# Varying an antibody Fv against 11664_t:CDS:1

A tyrosine at the very end of the target chain, offering both an aromatic ring and a polar backbone, marked the site studied here. The target was 11664_t:CDS:1 from Glomeromycetes, possibly a single domain of it.

Target sequence: MAKPVEFVDAENLAELIKDPTKEPGKDYLVVDVRDDDYVCGHIPGAINIPSHTLADEVNKLIDNYGQVPEIFFHCALSQQRGPSSARVYSETLLQKDTKTSQKIQILRGGFVQWQEKYKDDPQLVEDYDKDAWEQMEYY

Starting Fv: VH: QVQLVQSGAEVKKPGASVKVSCKAFGYTNTYGLFHWVRQAPGQGLEWVGWITVNNGYTRYAQKFQGRVTMTRDTSISTAYMELSRLRSDDTAVYYCARDSEDPDIPGMAYWGQGTMVTVSS VL: DIQMTQSPSSVSASVGDRVTIACQASQSIKNNVNWYQQRPGKAPQLLIYKASNLLSGVPSRFSGSGSGTDFTLTINSLQPEDFATYYCQQDRSNSVTFGGGTKLEIK

This is the structural model for those sequences.
């Protein structure tokens, strides 16, 4: 039975990122699955794996990070690409019979709501371009 | 098989409000978007806005800001669009639409049957 | 908002003709264009996504092309059931816009 995948609120991930005893890639990992909309900022320490390439990348992702205690998937809104990517990851862990206690989570609201909440905090948003973001939002 | 079923036709007077419902059947995900698109008689398609299923986040076309409210009830897989301060040029067929459950297919893959809203004095 | 301009607004053609419909964006939208067919009295149906990908079940006589600002929908051998109005739609931004539509009339 594949590991459950849960939606979590932004505050839960923000606490992890702000915890000085926690290291991205070791204590938690954020996987940003945005594709051509991976622009104008991102969560610090996140890796970008566009959702349409995830099936080809997932074995490597598991080999490198399958023992990280918490993994978070997100896209722009976490309504389609994020949840689908997390499910592919969970099902692949089962197919490979990977033994792990890893929590597989989806960041509720995606980067759109994350930047609305945290855009002024450089610990929580990296490479933020306010003018470019507003242009994309209002197109 | 995915199906969107909308509430029935409405006749309203100017100044009133209308609330149209859209119930999704056969959709397996508990997330995604409901779009609302209208079409005045003999005219093209006009996007009104969308709402996210899992947390109710909305985006409205600028033309409708302040007059439209979109909500949803996740327990019955139903989205709602309410348009207030109606005027005669709001007469249109109002469609709901949803994205495909395939994340690699953007666009509005599923459409409701449409709800005719007629605003007349 | 990103404006989508369709041309022509209407076209008359015969069964078997090749028909091309154009859509122009007010700024670059890469390949973020979808095309819809709307038959009289019916809801729209998605035909093409990401400028050139046919949705499963769409006849192969339909094709899409373009990137950036200029996009086309082509019907290579027009059939009677293709009498409809066609819309382009951008989803580059979170605020969706449709083109004005092209009414295809069969002579």
């Amino acid at each position: 039975m594949a590991k459950p995948v849960e939606f979590v609120d932004a505050e839960n991930l923000a606490e992890l990122i702000k915890d000085p005893t926690k290291e991205p890639g070791k204590d938690y990992l954020v996987v940003d699955v945005r594709d051509d909309d991976y622009v104008c900022g991102h969560i610090p320490g996140a890796i970008n794996i566009p959702s349409h390439t995830l099936a080809d990348e997932v074995n490597k992702l598991i080999d490198n990070y399958g023992q990280v205690p918490e993994i978070f998937f997100h896209c722009a809104l976490s309504q389609q690409r994020g949840p689908s990517s997390a499910r592919v990851y969970s099902e692949t862990l089962l197919q490979k019979d990977t033994k792990t206690s890893q929590k597989i989570q989806i960041l509720r609201g995606g980067f759109v709501q994350w930047q609305e909440k945290y855009k002024d905090d450089p610990q929580l948003v990296e490479d933020y371009d306010k003018d470019a973001w507003e242009q994309m939002e209002y197109y | 098989q995915v199906q969107l079923v909308q509430s029935g036709a409405e006749v309203k007077k100017p100044g009133a409000s209308v609330k149209v419902s859209c119930k999704a059947f056969g959709y397996t995900n508990t997330y995604g978007l409901f779009h609302w698109v209208r079409q005045a008689p003999g005219q093209g398609l006009e996007w009104v806005g969308w709402i996210t299923v899992n947390n109710g986040y909305t985006r409205y076309a600028q033309k409708f800001q302040g007059r439209v409210t979109m909500t949803r009830d996740t327990s019955i897989s139903t989205a709602y669009m309410e348009l207030s301060r109606l005027r005669s040029d709001d007469t249109a067929v109002y469609y709901c639409a949803r994205d495909s459950e395939d994340p690699d297919i953007p666009g509005m893959a599923y459409w409701g049957q449409g709800t005719m809203v007629t605003v007349s004095s | 908002d990103i404006q989508m301009t369709q041309s022509p607004s209407s076209v008359s053609a015969s069964v078997g003709d090749r028909v091309t419909i154009a859509c122009q964006a007010s700024q670059s939208i890469k390949n973020n264009v979808n095309w819809y067919q709307q038959r009289p009295g019916k809801a729209p149906q998605l035909l093409i996504y990401k400028a050139s990908n046919l949705l499963s079940g769409v006849p192969s006589r339909f094709s899409g092309s373009g990137s950036g600002t200029d996009f086309t929908l082509t019907i290579n051998s027009l059939q009677p059931e293709d009498f409809a109005t066609y819309y382009c739609q951008q989803d580059r931004s979170n605020s969706v816009t449709f083109g004005g539509g092209t009414k295809l009339e069969i002579k």

All structures and binding changes were computed, not measured. Numbering ran sequentially along each chain. Each mutant was built on and compared with the reference, the best design so far. The starting Fv could not be placed reliably on the target, so its contacts were unknown.

## Arginines in place of VH Tyr57 and Glu101

These substitutions made CDR-H2 and CDR-H3 more positive. Predicted binding went down against the reference, with no dependable structure to explain why.

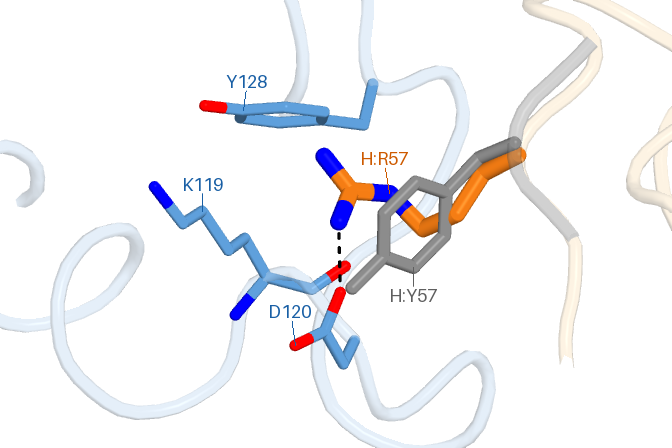
Arginine (orange) in place of VH Tyr57 (gray, overlaid from the old binder), with target Lys119, Asp120 and Tyr128 (blue). The close-ups each come from a single predicted structure, whose polar contacts are dashed; the description keeps to bonds found in a majority of the models.

## Tryptophan in place of VH Tyr57

This mutant enlarged a CDR-H2 ring and removed its hydroxyl. It was predicted to underperform the reference, and its placement stayed uncertain.

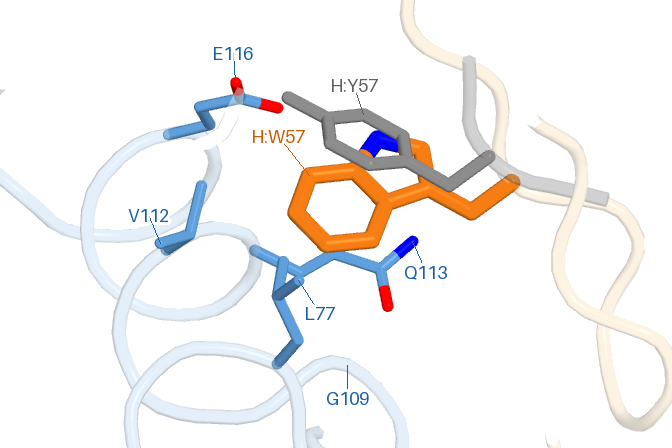
Tryptophan in place of VH Tyr57, with target Leu77, Val112 and Glu116.

## Tryptophans in place of VH Asn29 and Tyr31, leucine in place of VL Ser93

CDR-H1 and CDR-L3 took on hydrophobic bulk. In the model, this mutant seemed to bind less strongly than the reference. No trustworthy contacts accounted for it.

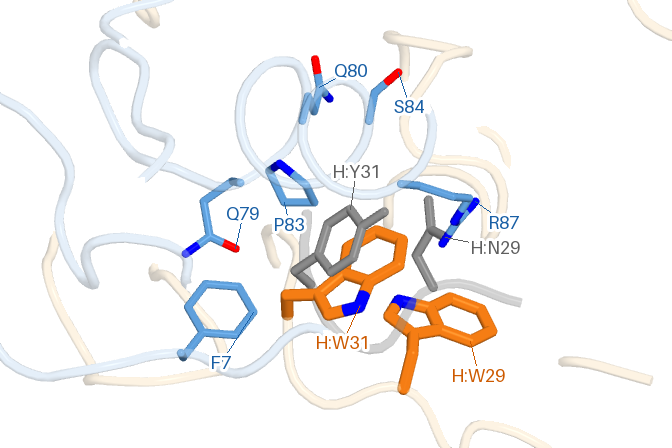
Tryptophans in place of VH Asn29 and Tyr31, with target Phe7, Gln79 and Pro83.

## Arginine in place of VH Tyr57

With this CDR-H2 arginine present alone, the Fv's hold was predicted to loosen. Contacts remained unknown, but tyrosine apparently suited the position better than either a positive charge or a larger ring.

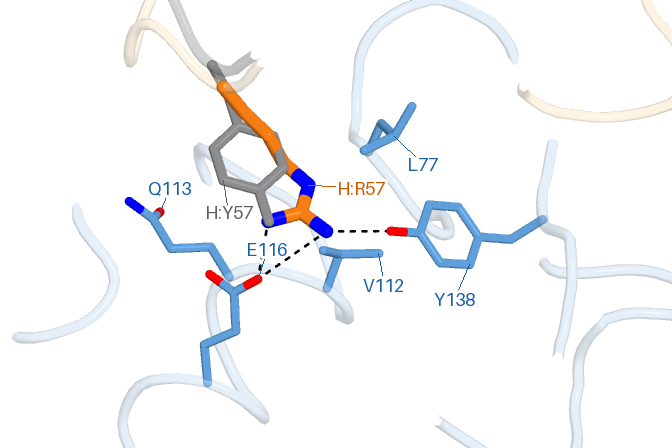
Arginine in place of VH Tyr57, with target Leu77, Val112 and Glu116.

## Tyrosine in place of VH Arg59, glutamine in place of VH Pro103

CDR-H2 exchanged a charge for a ring, and CDR-H3 a rigid residue for a flexible one. Computed binding fell below the reference, for reasons the uncertain structure left open.

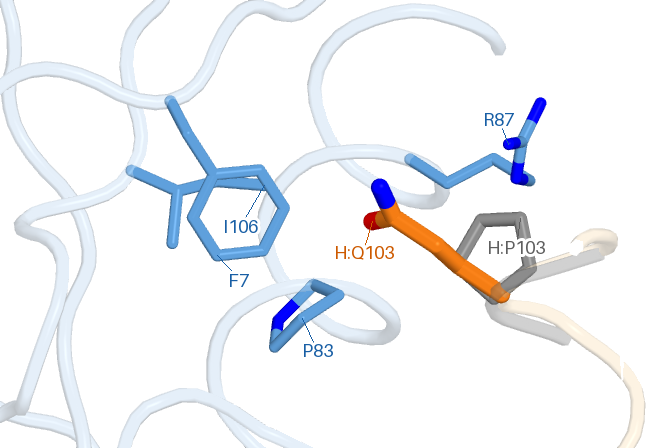
Glutamine in place of VH Pro103, old binder overlaid, with target Phe7, Pro83 and Arg87.

## Glycine in place of VL Asn32, valine in place of VL Ser95

Polar side chains were replaced in CDR-L1 and CDR-L3. The pair was predicted to roughly match the reference, which was retained. No clear binding arrangement emerged.

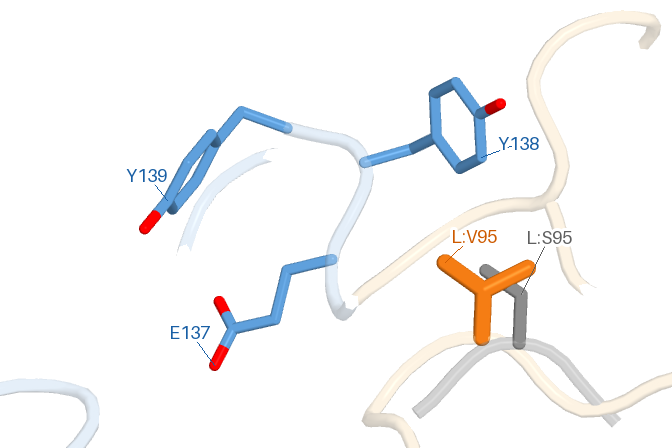
Valine in place of VL Ser95, with target Glu137, Tyr138 and Tyr139.

## Leucine in place of VH Asp104, tyrosine in place of VL Asn32, valine in place of VL Asn94

CDR-H3, CDR-L1 and CDR-L3 all became more hydrophobic. Modelled binding appeared weaker than the reference's, and no single substitution could be blamed.

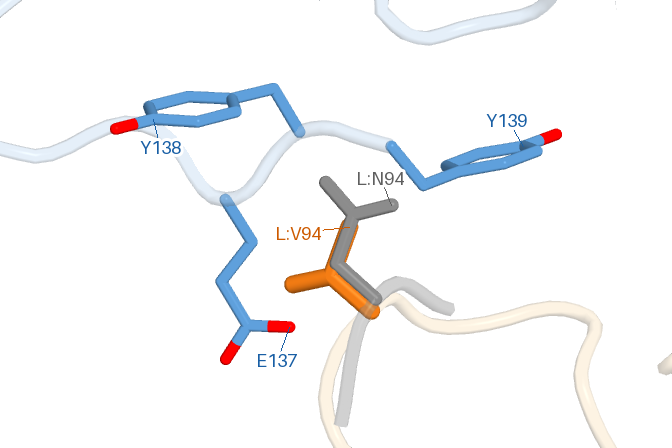
Valine in place of VL Asn94, old binder overlaid, with target Glu137, Tyr138 and Tyr139.

## Aspartate in place of VL Asn94

A CDR-L3 amide became a similarly sized acid. Given that change, the hold was expected to loosen. The negative charge was the likely cause, though no reliable contacts confirmed it.

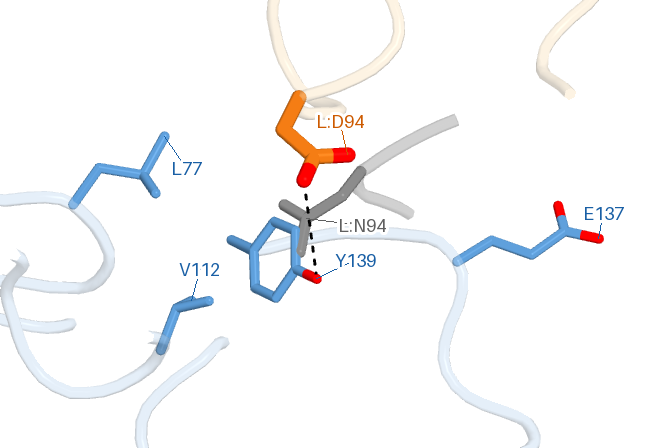
Aspartate in place of VL Asn94, with target Leu77, Glu137 and Tyr139.

## Aspartate in place of VH Asn54, histidine in place of VH Arg59

Both substitutions shifted CDR-H2 toward negative charge. Predicted binding rose far above the reference, and both were carried forward.

The Fv now had a credible position on the target. VH Asp54 lay against target Arg108 and formed a salt bridge with it, while VH His59 made no lasting contact. Charge pairing was the likelier explanation, although neither substitution was tested alone.

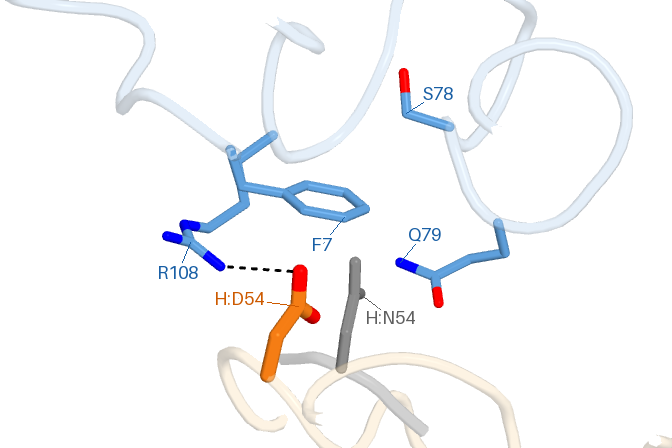
Aspartate in place of VH Asn54, with target Phe7, Gln79 and Arg108.

## Arginine in place of VL Lys30

This CDR-L1 lysine formed salt bridges with target Asp35 and Asp36. The mutant stood about level with the reference in predicted binding and was set aside.

Arginine kept those bridges and leaned on Asp35, while VL Asn94 lost its hydrogen bond to the backbone of target Tyr139. Either positive side chain seemed adequate for this acidic patch.

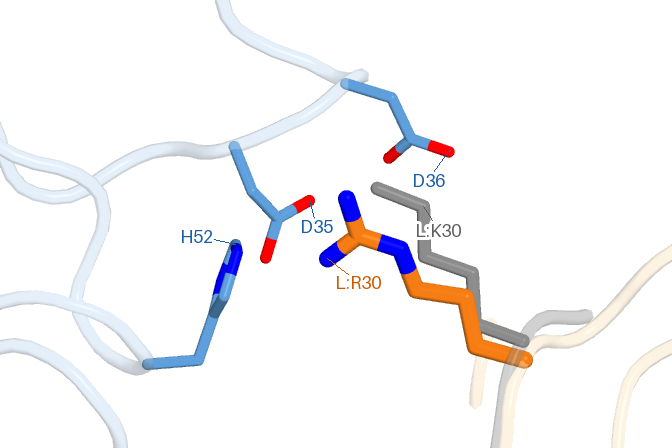
Arginine in place of VL Lys30, with target Asp35, Asp36 and His52.

## Tryptophan in place of VH Tyr31, alanine in place of VH Tyr57

VH Tyr31 rested on target Phe7 and Pro83. VH Tyr57 lay along the target helix bearing Val112, Gln113 and Glu116, hydrogen-bonding to the glutamate. The mutant seemed, by computation, to bind far less strongly than the reference.

It could no longer be placed reliably. Alanine presumably gave up the helix contacts, and tryptophan may have fitted poorly, but their effects were not separated.

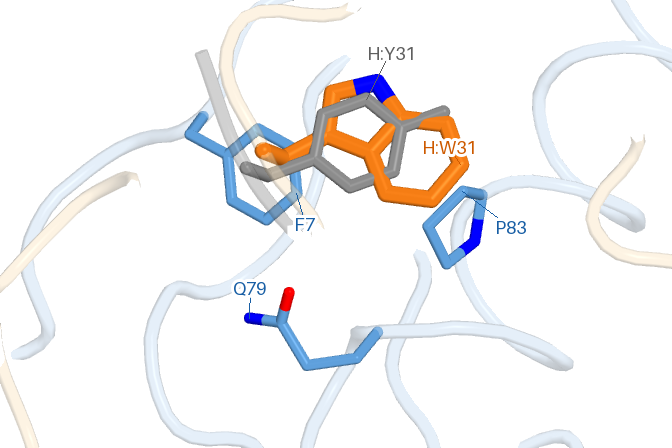
Tryptophan in place of VH Tyr31, with target Phe7, Gln79 and Pro83.

## Tryptophan in place of VH Asp54, glutamine in place of VH Asn55, methionine in place of VL Ser93

VH Asp54 paired with target Arg108, which VH Asn55 also touched while hydrogen-bonding to target Gln113. VL Ser93 sat against target Glu137. With these substitutions present, the hold was predicted to loosen greatly.

The new contacts were uncertain. Removing the charge partner of Arg108 plausibly contributed, as might lengthening the neighbouring amide.

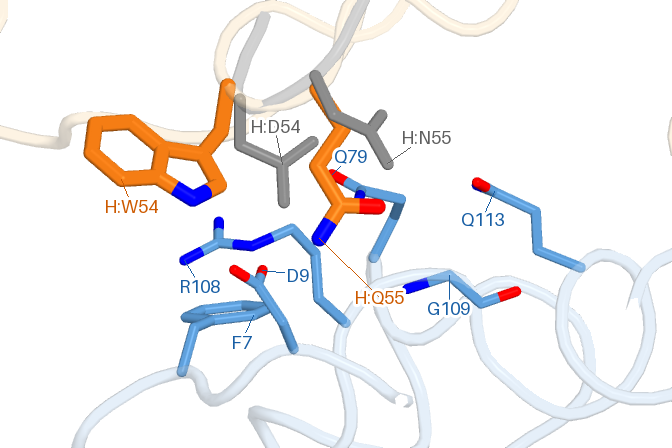
Tryptophan and glutamine in place of VH Asp54 and Asn55, overlaid on the earlier pose, with target Gln79, Arg108 and Gln113.

## Serine in place of VH Pro103, glutamate in place of VH Asp104, isoleucine in place of VL Asn94

VH Pro103 nestled against the target's helical Pro83, Ser84 and Arg87, while VH Asp104 hydrogen-bonded to Ser84 and paired with Arg87. VL Asn94 touched target Leu77 and Tyr139, hydrogen-bonding to the latter's backbone. Predicted binding dropped far below the reference.

No dependable arrangement remained. A looser CDR-H3 with a longer acid may have fitted the helix badly, though isoleucine could also have contributed.

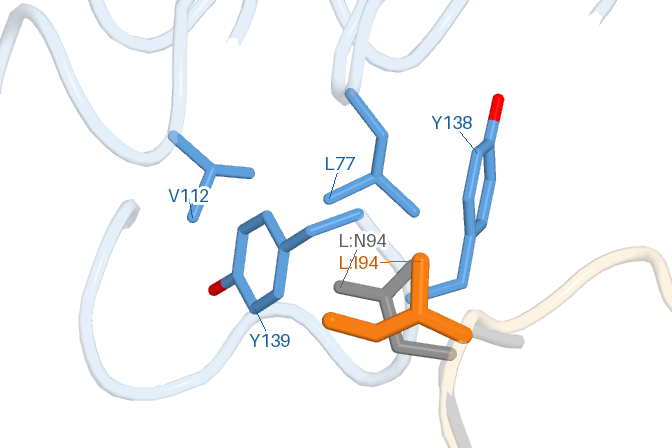
Isoleucine in place of VL Asn94, overlaid on the earlier pose, with target Leu77, Tyr138 and Tyr139.

## Arginines in place of VH His59 and VL Lys30, leucine in place of VL Asn94

VH His59 had no stable partner, VL Lys30 bridged to target Asp35 and Asp36, and VL Asn94 met target Leu77 and Tyr139. This set was predicted to outperform the reference and replaced it.

VL Leu94 gave up the backbone hydrogen bond but settled among target Leu77, Val112, Tyr138 and Tyr139. VL Arg30 kept the Asp35 bridge and traded Asp36 for a hydrogen bond to target His52. The restored VH Arg59 only grazed Val112, and VL Arg92 came near the similarly charged target Arg81.

Since VL Arg30 alone had changed little, leucine's hydrophobic fit was a plausible but unproven cause. Valine and isoleucine there had appeared only in poorer mutants with other substitutions.

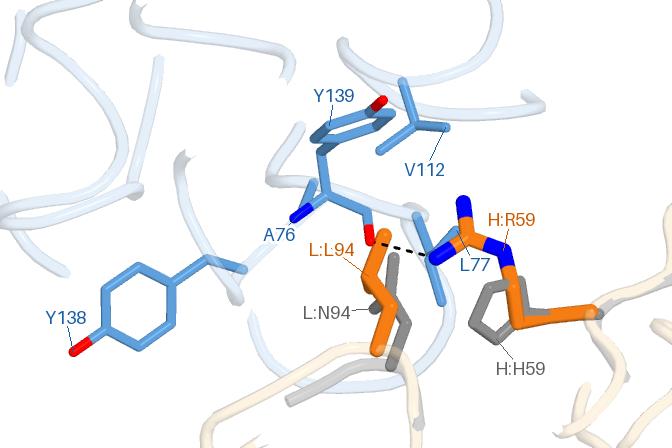
Leucine in place of VL Asn94 and arginine in place of VH His59, with target Leu77, Val112, Tyr138 and Tyr139.

## Tryptophan in place of VL Val96

This CDR-L3 valine made no persistent contact with the target. In the model, the mutant appeared to bind more strongly than the reference, and it became the new reference.

Tryptophan reached target Tyr139, and the backbone of VH Pro103 gained a hydrogen bond to target Gln80. The large ring probably spanned a gap that valine could not.

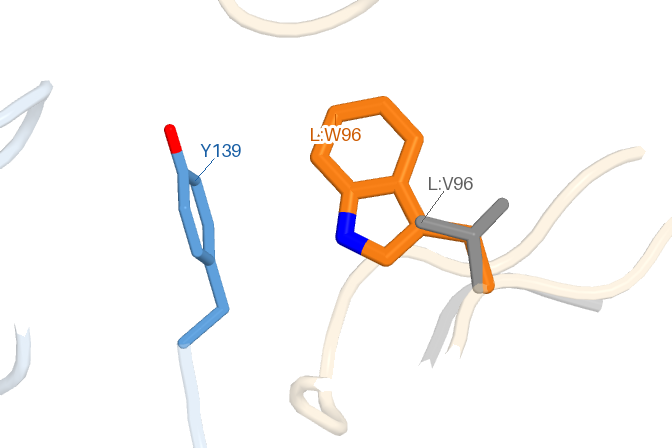
Tryptophan in place of VL Val96, with target Tyr139.

## Tyrosines in place of VH Thr52 and VL Trp96

VH Thr52, in CDR-H2, touched target Gln79, and VL Trp96 touched target Tyr139. With both tyrosines present, the hold was expected to loosen sharply.

VH Tyr52 hydrogen-bonded to target Gln79 and the backbones of Leu77 and Gly109, but VL Tyr96 found no steady partner. VH Leu33, Asp54 and Tyr57 lost contacts with target Tyr139, Gln79 and Leu77, respectively. The new hydrogen bonds may have come at the price of displaced neighbours and a less covered Tyr139.

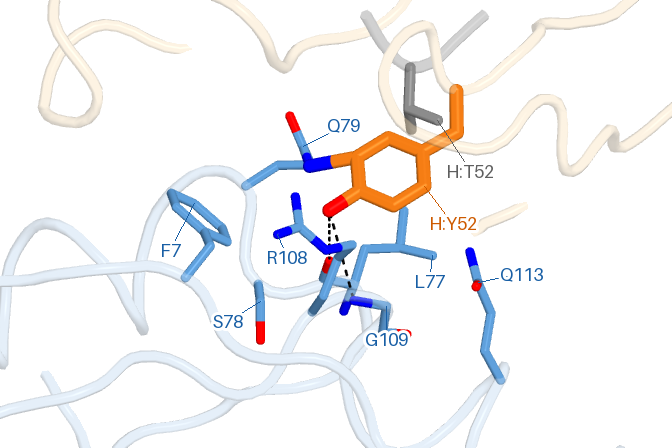
Tyrosine in place of VH Thr52, with target Leu77, Gln79 and Gly109.

## Leucine, glutamine and phenylalanine in place of VH Tyr31, Gly32 and Leu33

In CDR-H1, Tyr31 covered target Phe7, Gln79 and Pro83, the Gly32 backbone hydrogen-bonded to Gln79, and Leu33 met target Tyr139. Computed binding fell far below the reference.

VH Leu31 still reached Phe7 and Pro83 and bonded to Gln79 through its backbone, but VH Gln32 merely brushed Gln79. VH Phe33 met target Leu77 and Gln79 instead of Tyr139. VH Thr52 and Asp54 lost Gln79, and VH Arg59 lost a salt bridge to target Glu137. Crowding around Gln79 may have outweighed the contacts VL gained elsewhere.

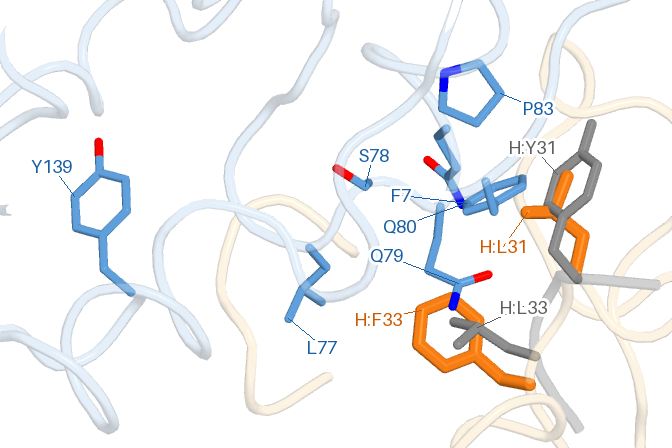
Leucine and phenylalanine in place of VH Tyr31 and Leu33, with target Phe7, Leu77, Gln79 and Tyr139.

## The resulting Fv

The best design carried aspartate in place of VH Asn54, and arginine, leucine and tryptophan in place of VL Lys30, Asn94 and Val96. It was predicted to bind far better than the start, through a confidently modelled interface.

Final Fv: VH: QVQLVQSGAEVKKPGASVKVSCKAFGYTNTYGLFHWVRQAPGQGLEWVGWITVDNGYTRYAQKFQGRVTMTRDTSISTAYMELSRLRSDDTAVYYCARDSEDPDIPGMAYWGQGTMVTVSS VL: DIQMTQSPSSVSASVGDRVTIACQASQSIRNNVNWYQQRPGKAPQLLIYKASNLLSGVPSRFSGSGSGTDFTLTINSLQPEDFATYYCQQDRSLSWTFGGGTKLEIK

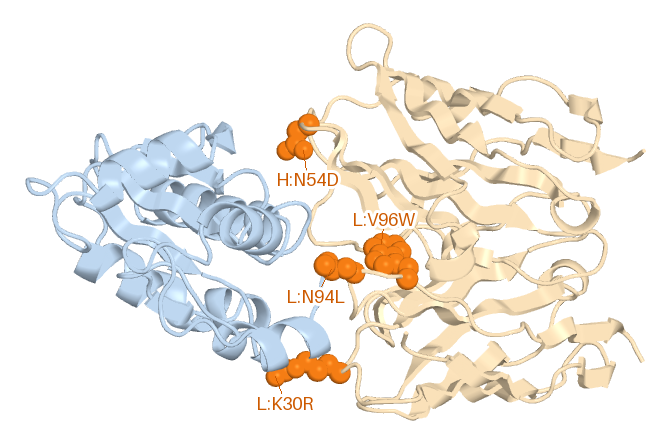
The final complex, with the target pale blue, the Fv pale orange and side chains differing from the start as orange spheres.

## What this target wanted from a binder

The predictions favored complementary charges: acids at VH 54 for target Arg108 and at VH 102 and 104 for target Arg87, with positive side chains at VL 30 and 92 for the target's Asp35 and Asp36 patch.

Around target Leu77 and the terminal tyrosines, they favored leucine at VL 94 and tryptophan at VL 96, alongside VH Leu33. Tyrosines at VH 31 and 57 and proline at VH 103 covered target Phe7 and the helices.

They disfavored an acid at VL 94 and every replacement tried for VH Tyr57. Judging from combined substitutions, they also argued against altering VH Pro103 and Asp104, or adding bulk at VH 32, 33, 52 and 54 near target Gln79, where new contacts could cost established ones.